Designing a minibinder against bacteriohemerythrin

The target was a bacteriohemerythrin from Bacillota, or possibly one domain of it, a member of a family of non-heme iron proteins.

Target sequence: MIQWKESYRLGIEEIDEQHKKLFEIANRAYELLKNDFVTDKYDRIVDIIEELKDYAVYHFSFEEKYMASIKYRKLFSHKVIHDDFIAKINEVDLDNVDESQDEYLLGILDFVVQWIEQHILGTDRQYVS

The site comprised two helical stretches and the loop joining them, and the binder was a miniprotein of 63 residues.

Starting binder sequence: QSSFEEKKEEAKEGLRELLEELPDIDADSFLDDMVDYFAGDESEEDKEEMKEFLREVIKEIRQ

Predicted starting complex, target first:
Amino acid sequence: MIQWKESYRLGIEEIDEQHKKLFEIANRAYELLKNDFVTDKYDRIVDIIEELKDYAVYHFSFEEKYMASIKYRKLFSHKVIHDDFIAKINEVDLDNVDESQDEYLLGILDFVVQWIEQHILGTDRQYVS
Amino acid sequence: QSSFEEKKEEAKEGLRELLEELPDIDADSFLDDMVDYFAGDESEEDKEEMKEFLREVIKEIRQ
Repeated sequence: MIQWKESYRLGIEEIDEQHKKLFEIANRAYELLKNDFVTDKYDRIVDIIEELKDYAVYHFSFEEKYMASIKYRKLFSHKVIHDDFIAKINEVDLDNVDESQDEYLLGILDFVVQWIEQHILGTDRQYVS
Repeated sequence: QSSFEEKKEEAKEGLRELLEELPDIDADSFLDDMVDYFAGDESEEDKEEMKEFLREVIKEIRQ
């Protein structure tokens, strides 16, 4: 179960809400993957992963604009971290995923959620001083 | 390890992408971050060369 934790709060309302939404989208994919009674769940999970990618792109753009507005010294290196994550997610093969690939999808979701958590707690926190 | 000239070309491309996405920023404010990212292991002399190179790239992009 993936849940927003108050320790993730940075204090910038719109960014905090966007971080919550990233976890909410990821959680929908996890819940569906764990449900053995849903037919065609793999197509739906792929759609949710695409939704997560699109929202991450939007969120990173918003965050980069925020960092620009406060002239955060490490904006460029932070943006590279965002771009590298999106590039890595875009390289993931989601075509023809089926029931034999539960571990594959779980691995993708675990990677994404762990990355988001570590990014918020480590990298994002640096711009809120 | 990339050669110093390859690092300059990578930095130039990174700067172009940054300015495409954030066209109104004060790009000079971020040059030290870019130099640290692309050339952090280079001598201080080469880091200053990279920084001046990127200043000229900003001028070219915004002219």

On the target, nonpolar L75, F76 and V80 lay among basic K65, K71, R73, K74 and K79 and acidic E64 and D83. The starting binder met target F76 with L18 from helix 1 and M34, Y37 and F38 from helix 2. All structures and binding effects here were computed rather than measured, and may be mistaken. Each candidate was built from and compared with the reference, meaning the best design up to that point.

1. After E21L, the binder was predicted to bind far more loosely. In helix 1, binder E21 had formed a salt bridge with target K79 while lying near acidic E64 and D83. Leucine rested against target E64 and K79 without pairing with either. A bulky nonpolar group may have suited these charged neighbors poorly, and the starting design remained the reference.

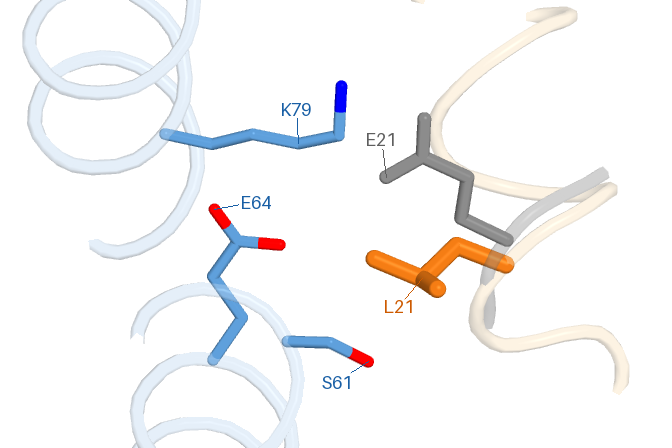
E21L beside target S61, E64 and K79, with the old side chain in gray, the new one in orange and target residues in blue. The close-ups each come from a single predicted structure, whose polar contacts are dashed; the text goes by what most predictions agree on, which may be fewer bonds.

2. Following D33F, the modelled binder held the target much more weakly. Binder D33, in helix 2, had touched target R73 and K74 and hydrogen-bonded to S77 and the backbone of F76 and S77. Phenylalanine lay against target F76 and K79 in a different pose. Its ring cannot make those hydrogen bonds, which suggested that they had helped position the binder.

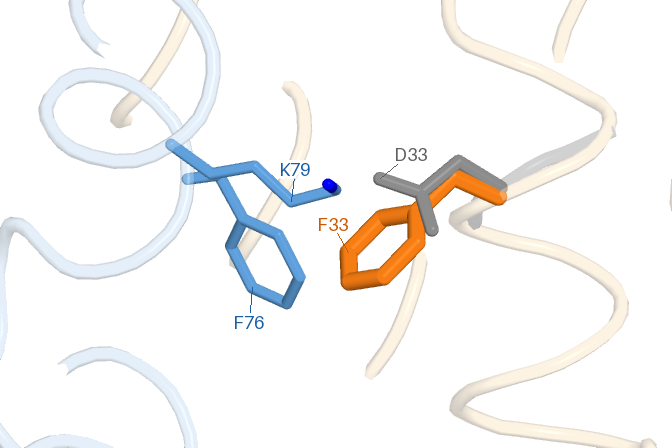
D33F with target F76 and K79, the old binder overlaid on the new pose.

3. Following F38I, the computed complex showed impaired binding. Both side chains reached target F76 from helix 2, but binder Y37 now met target S77 instead of F76, while binder L18 picked up target L75. The shorter, branched isoleucine probably supported the aromatic cluster less well, and it was not kept.

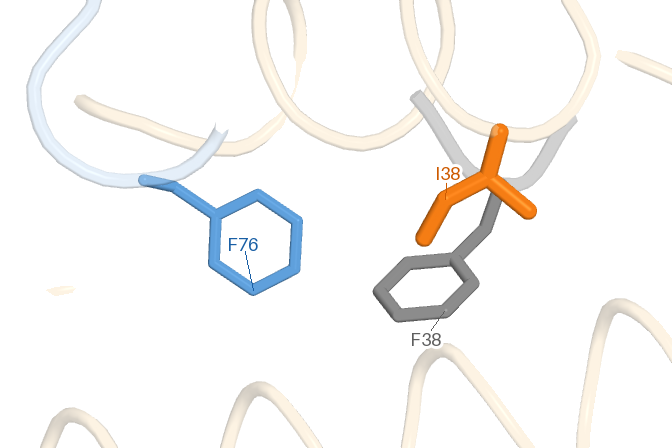
F38I next to target F76.

4. In a word, the prediction for S29L was better. Binder S29, in helix 2, had made no lasting contact, whereas leucine lay along target K71 and R73. Lysine and arginine carry their charges on hydrocarbon stems, and covering some of that surface plausibly supplied the gain. This candidate became the reference.

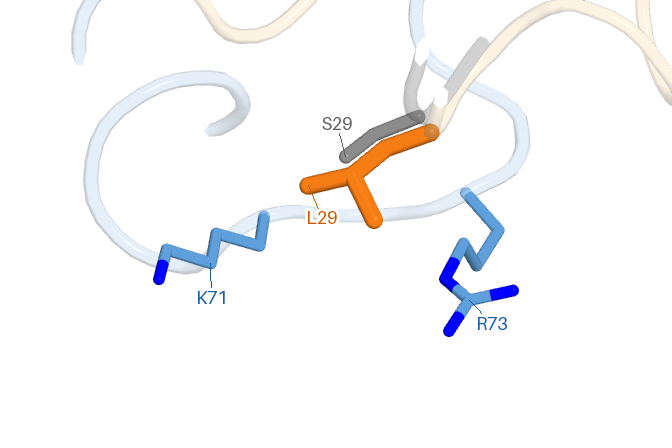
S29L with target K71 and R73.

5. For L18E/F38L, binding was expected to fall sharply. Binder L18 and F38 had both touched target F76, but the candidate could not be placed reliably, so its contacts were unknown. Putting a charge beside that ring while shrinking a neighbor may have disrupted the nonpolar cluster, though the two effects could not be separated.

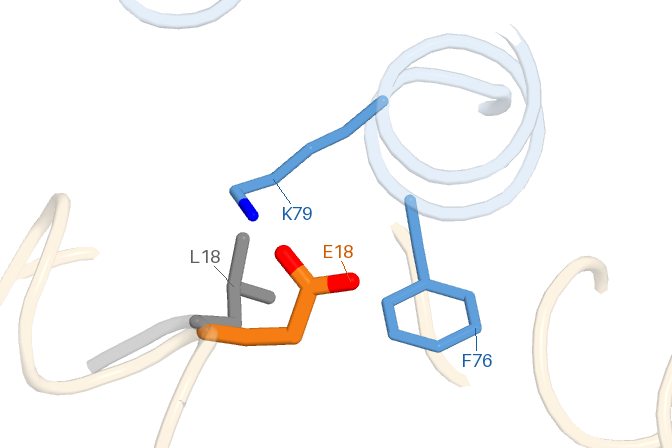
L18E near target F76 and K79, the candidate overlaid on the earlier pose.

6. When L29D/F30K was applied, the predicted hold on the target weakened greatly. In helix 2, binder L29 had covered target K71 and R73, and binder F30 had met R73 and L75. The pose changed, leaving the aspartate without a steady partner and the lysine in a salt bridge with target D84. That pairing apparently could not replace the nonpolar contacts.

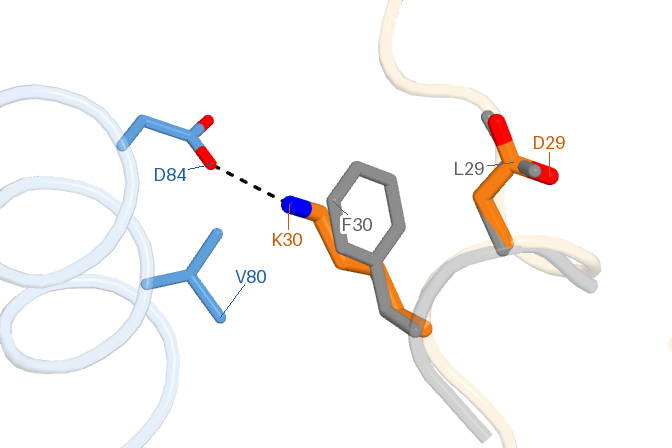
L29D/F30K with target V80 and D84, the old binder overlaid on the new pose.

7. After L18E/E21D, much looser binding was predicted. Binder L18 had touched target F76, and binder E21 had paired with K79. In a different pose, the new glutamate hydrogen-bonded to target S77 and the backbone from L75 to S77, while the aspartate paired with target K74. These attractive-looking bonds seemingly did not repay the loss of the original arrangement.

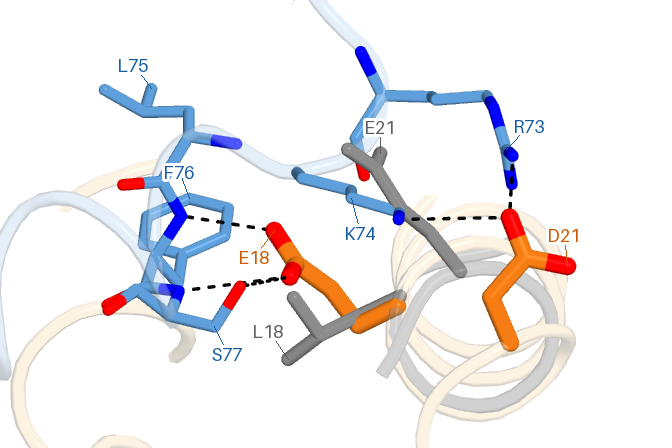
L18E/E21D with target R73 through S77, the old binder overlaid on the new pose.

8. Following L22D, the binder was expected to bind far more weakly. Leucine in the binder's loop had rested on target K65 and L75, but aspartate only grazed A68. Binder L18 also lost target F76, and binder E21 no longer lay against K79. A short, charged side chain probably could not keep this region seated, even with a lysine nearby.

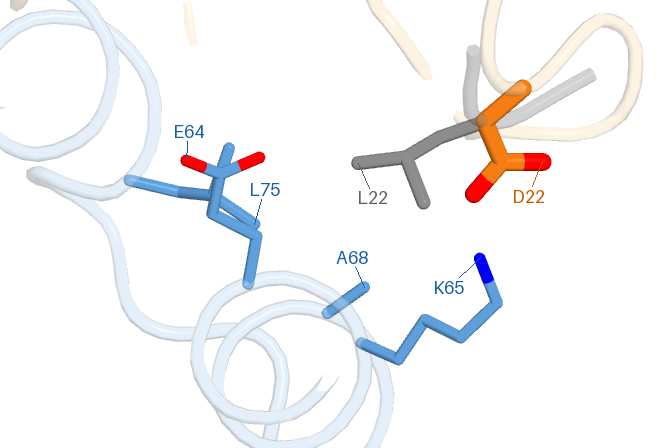
L22D among target E64, K65, A68 and L75.

9. Following L29E/F38V, the modelled complex showed poorer binding. Glutamate merely brushed target K71, where leucine had covered K71 and R73, and valine scarcely reached target F76. Binder Y37 lost F76 too, and binder D33 fitted less closely against target S77, although binder L18 gained L75 and K79. Thinner packing was a likely cause, but neither change was tested alone.

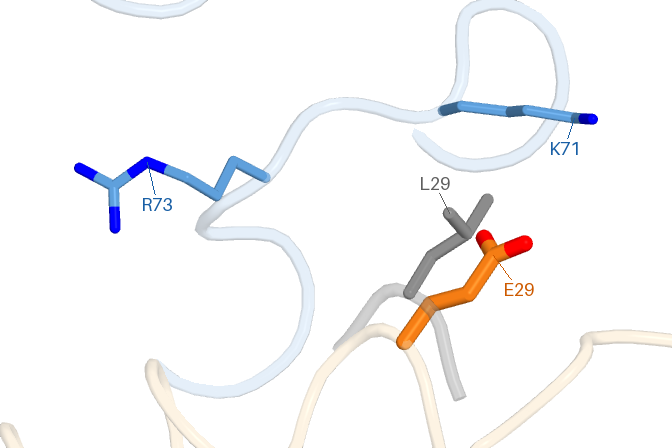
L29E with target K71 and R73.

10. The one-word forecast for L22Y/F38I was worse. Tyrosine gave up leucine's contact with target L75, kept K65, reached K79 and hydrogen-bonded to E64. Isoleucine still touched target F76, but binder Y37 again slipped off that ring. Since F38I had done similar harm alone in candidate 3, the tyrosine was not necessarily at fault.

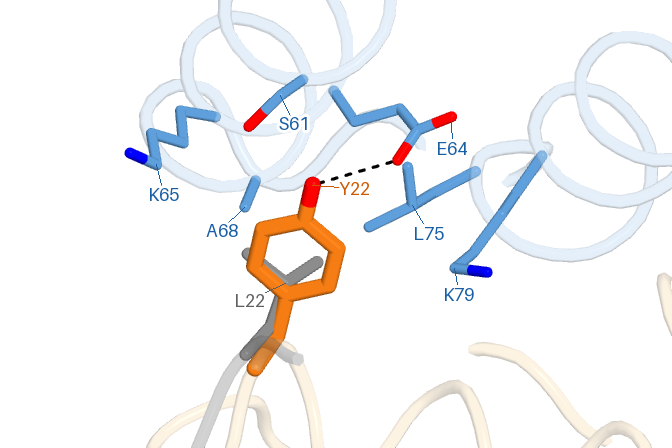
L22Y with target E64, K65, L75 and K79.

11. For L22F, binding was expected to hold about level. Phenylalanine in the binder's loop kept target K65 and exchanged L75 for E64 and A68, while binder L18 lost target F76. Set beside the aspartate result, this suggested that the position needed nonpolar bulk more than one exact shape. The reference kept its leucine.

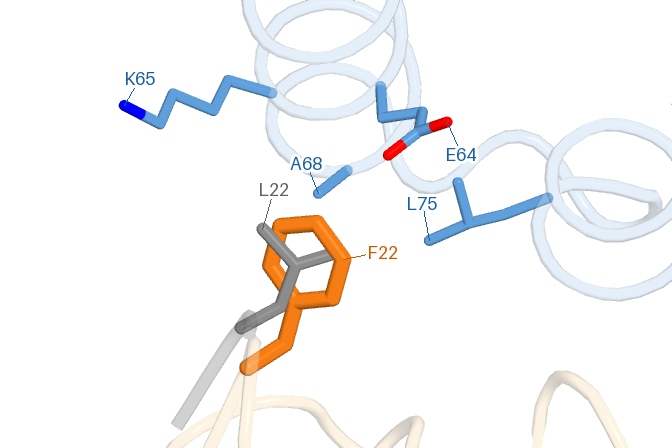
L22F among target E64, K65, A68 and L75.

12. When L29E/D33S was applied, the computed association weakened severely. The changes removed the leucine lying along target K71 and R73 and the aspartate bonded to target F76 and S77. No dependable pose emerged, so new contacts could not explain the result. It was consistent with the earlier losses on replacing either residue.

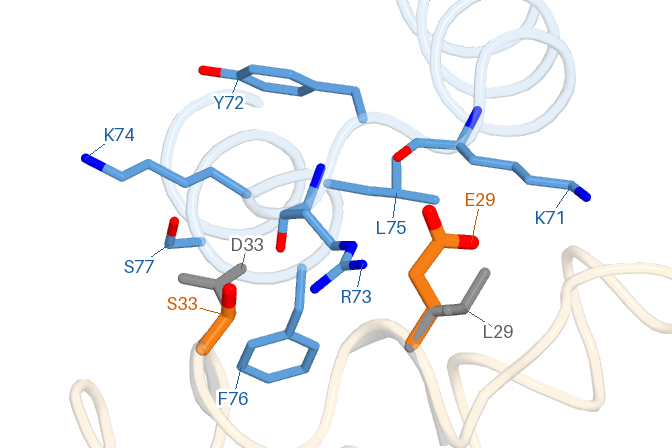
L29E/D33S with target K71 through S77, the candidate overlaid on the earlier pose.

13. After E17H/M34I, the binder was predicted to bind more tightly. In helix 1, binder E17 had lacked a steady partner, whereas histidine hydrogen-bonded to target D83. In helix 2, isoleucine touched target F76 as methionine had. Replacing an acid near D83 with a hydrogen-bond donor may have helped, as may a less flexible side chain beside F76. Neither was isolated, and both joined S29L in the new reference.

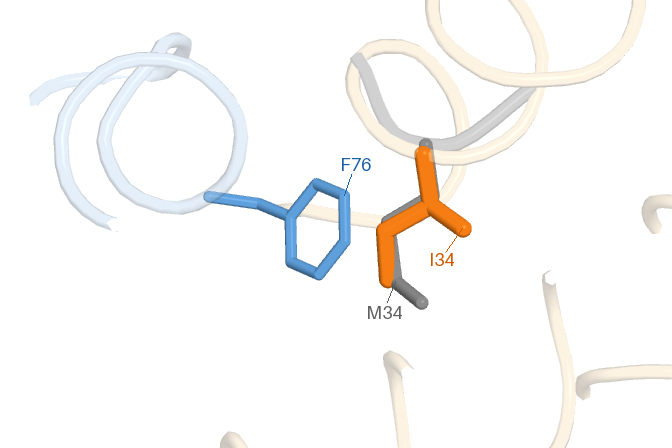
M34I next to target F76.

14. Following D28E/Y37H, the modelled binder held the target about as strongly as before. Binder position 28, in helix 2, made no lasting contact with either acid in place. Histidine at 37 preserved tyrosine's contacts with target F76 and V80, so a smaller flat ring seemed sufficient. Neither change was carried forward.

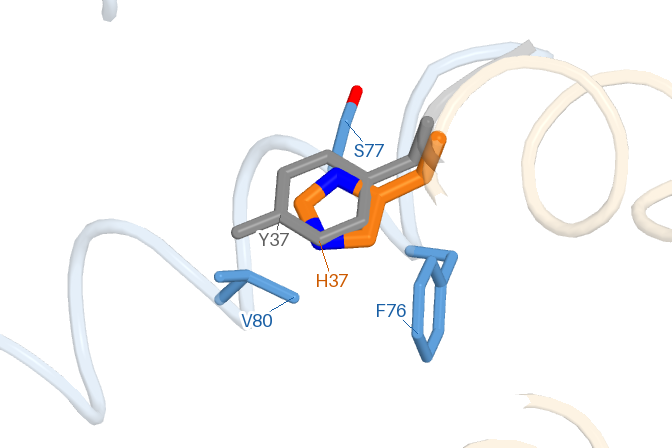
Y37H with target F76, S77 and V80.

15. Following L22F/F30Y, the computed complex showed essentially unchanged binding. Binder F22 added target E64 and A68 to leucine's K65 and L75, and binder Y30 retained phenylalanine's contacts with target R73 and L75. Binder H17, however, lost its hydrogen bond to target D83. Gains and losses may have cancelled, and the reference stood.

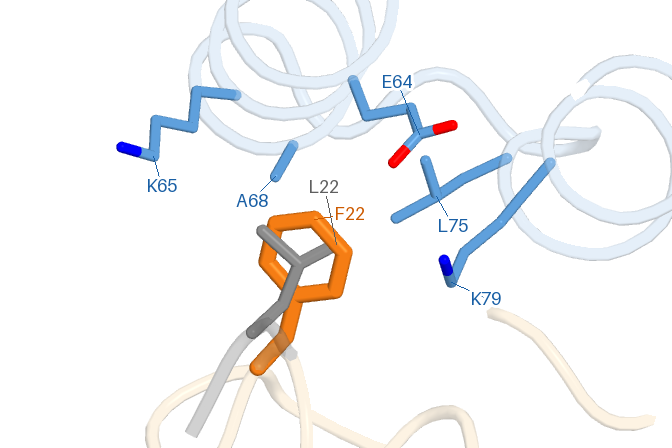
L22F with target E64, K65, A68, L75 and K79.

16. Summed up in a word, the prediction for L18F/F30Y was neutral. Binder F18 reached target L75 and K79 as well as leucine's partner F76, and binder Y30 stayed on R73 and L75. Meanwhile binder L22 lost target K65. The larger ring at 18 seemed to redistribute the packing without improving it, and the pair was not adopted.

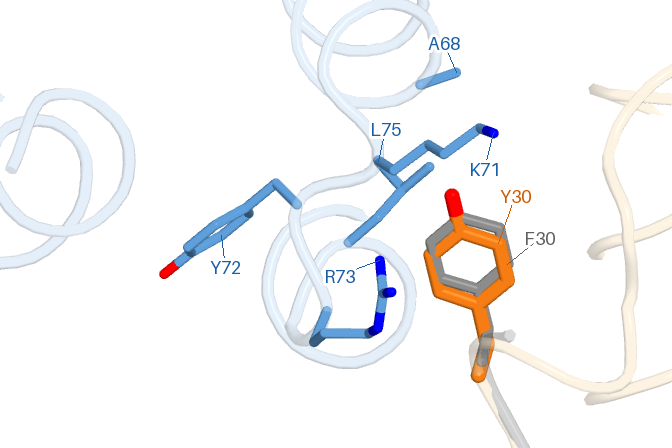
F30Y with target A68, K71, Y72, R73 and L75.

17. For E21A, the expectation was that binding would stay about the same. Alanine only skimmed target K79, giving up the salt bridge but also removing a negative charge near target E64 and D83. Binder L22 gained target E64, and binder L29 lost R73. The bridge thus appeared dispensable here, pointing to leucine's bulk as the trouble in candidate 1, although that was a different background. The reference retained E21.

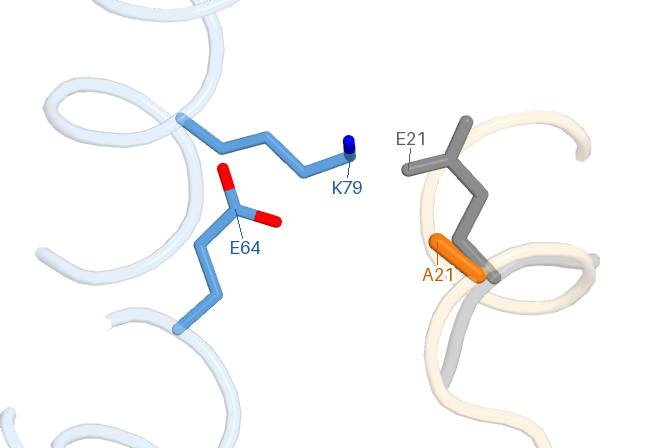
E21A with target E64 and K79.

18. When F30Y was applied alone, predicted binding persisted roughly unchanged. Tyrosine met target R73 and L75 just as phenylalanine had, though binder L29 lost its contact with R73. The shared ring probably did the work, with the hydroxyl adding little, and the change was not kept.

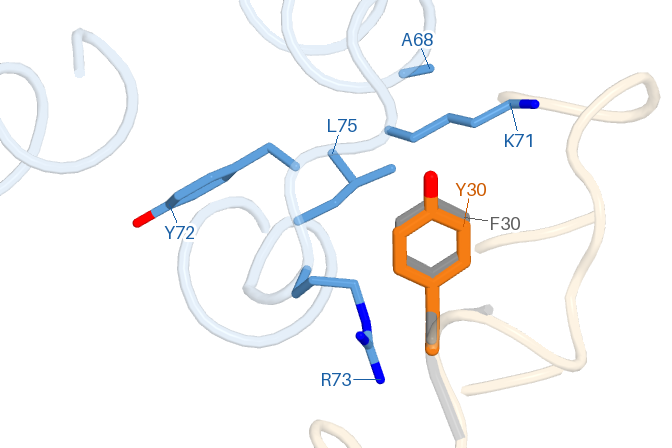
F30Y beside target K71, Y72, R73 and L75.

19. After Y37H/F38Y, the binder was predicted to bind much as before. Binder H37 maintained the contacts with target F76 and V80, and binder Y38 the contact with F76. Unlike isoleucine or valine, tyrosine at 38 left its neighbor on F76, supporting the idea that an aromatic ring there held the cluster together. The reference was unchanged.

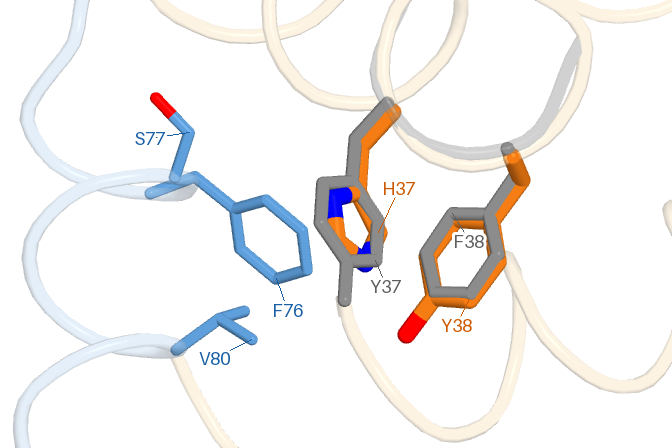
Y37H/F38Y with target F76, S77 and V80.

The best design overall was candidate 13, carrying E17H/S29L/M34I. Its predicted binding was far better than that of the starting design, and its interface was modelled with confidence.

Final binder sequence: QSSFEEKKEEAKEGLRHLLEELPDIDADLFLDDIVDYFAGDESEEDKEEMKEFLREVIKEIRQ

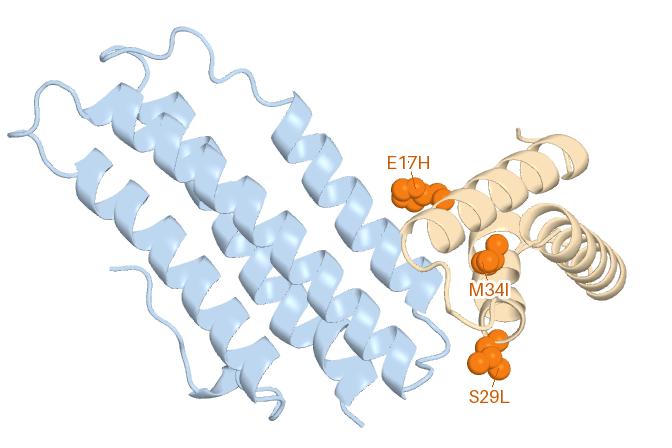
The whole final complex, with the target in pale blue, the binder in pale orange and the side chains of E17H/S29L/M34I as orange spheres.

The predictions favored a binder that surrounded target F76 with nonpolar and aromatic side chains from positions 18, 34, 37 and 38. Leucine or phenylalanine served at 18, tyrosine or histidine at 37, and phenylalanine or tyrosine at 38. Beside this cluster, they favored aspartate at binder position 33, hydrogen-bonded to target S77 and the adjoining backbone.

Around that center, the preferred binder had leucine or phenylalanine at 22 against target K65, leucine at 29 along target K71, and an aromatic ring at 30 against target R73 and L75. Histidine at 17, facing target D83, and isoleucine at 34 were favored as a pair. Binder position 21 accepted glutamate or alanine.

The predictions argued against leucine at binder position 21, smaller aliphatic residues at 38, and replacing D33. Although the site was rich in positive charge, every candidate that put an acid at binder position 18, 22 or 29 was predicted to bind more weakly, with only the change at 22 tested alone. At those positions, the models preferred nonpolar side chains lying against the target.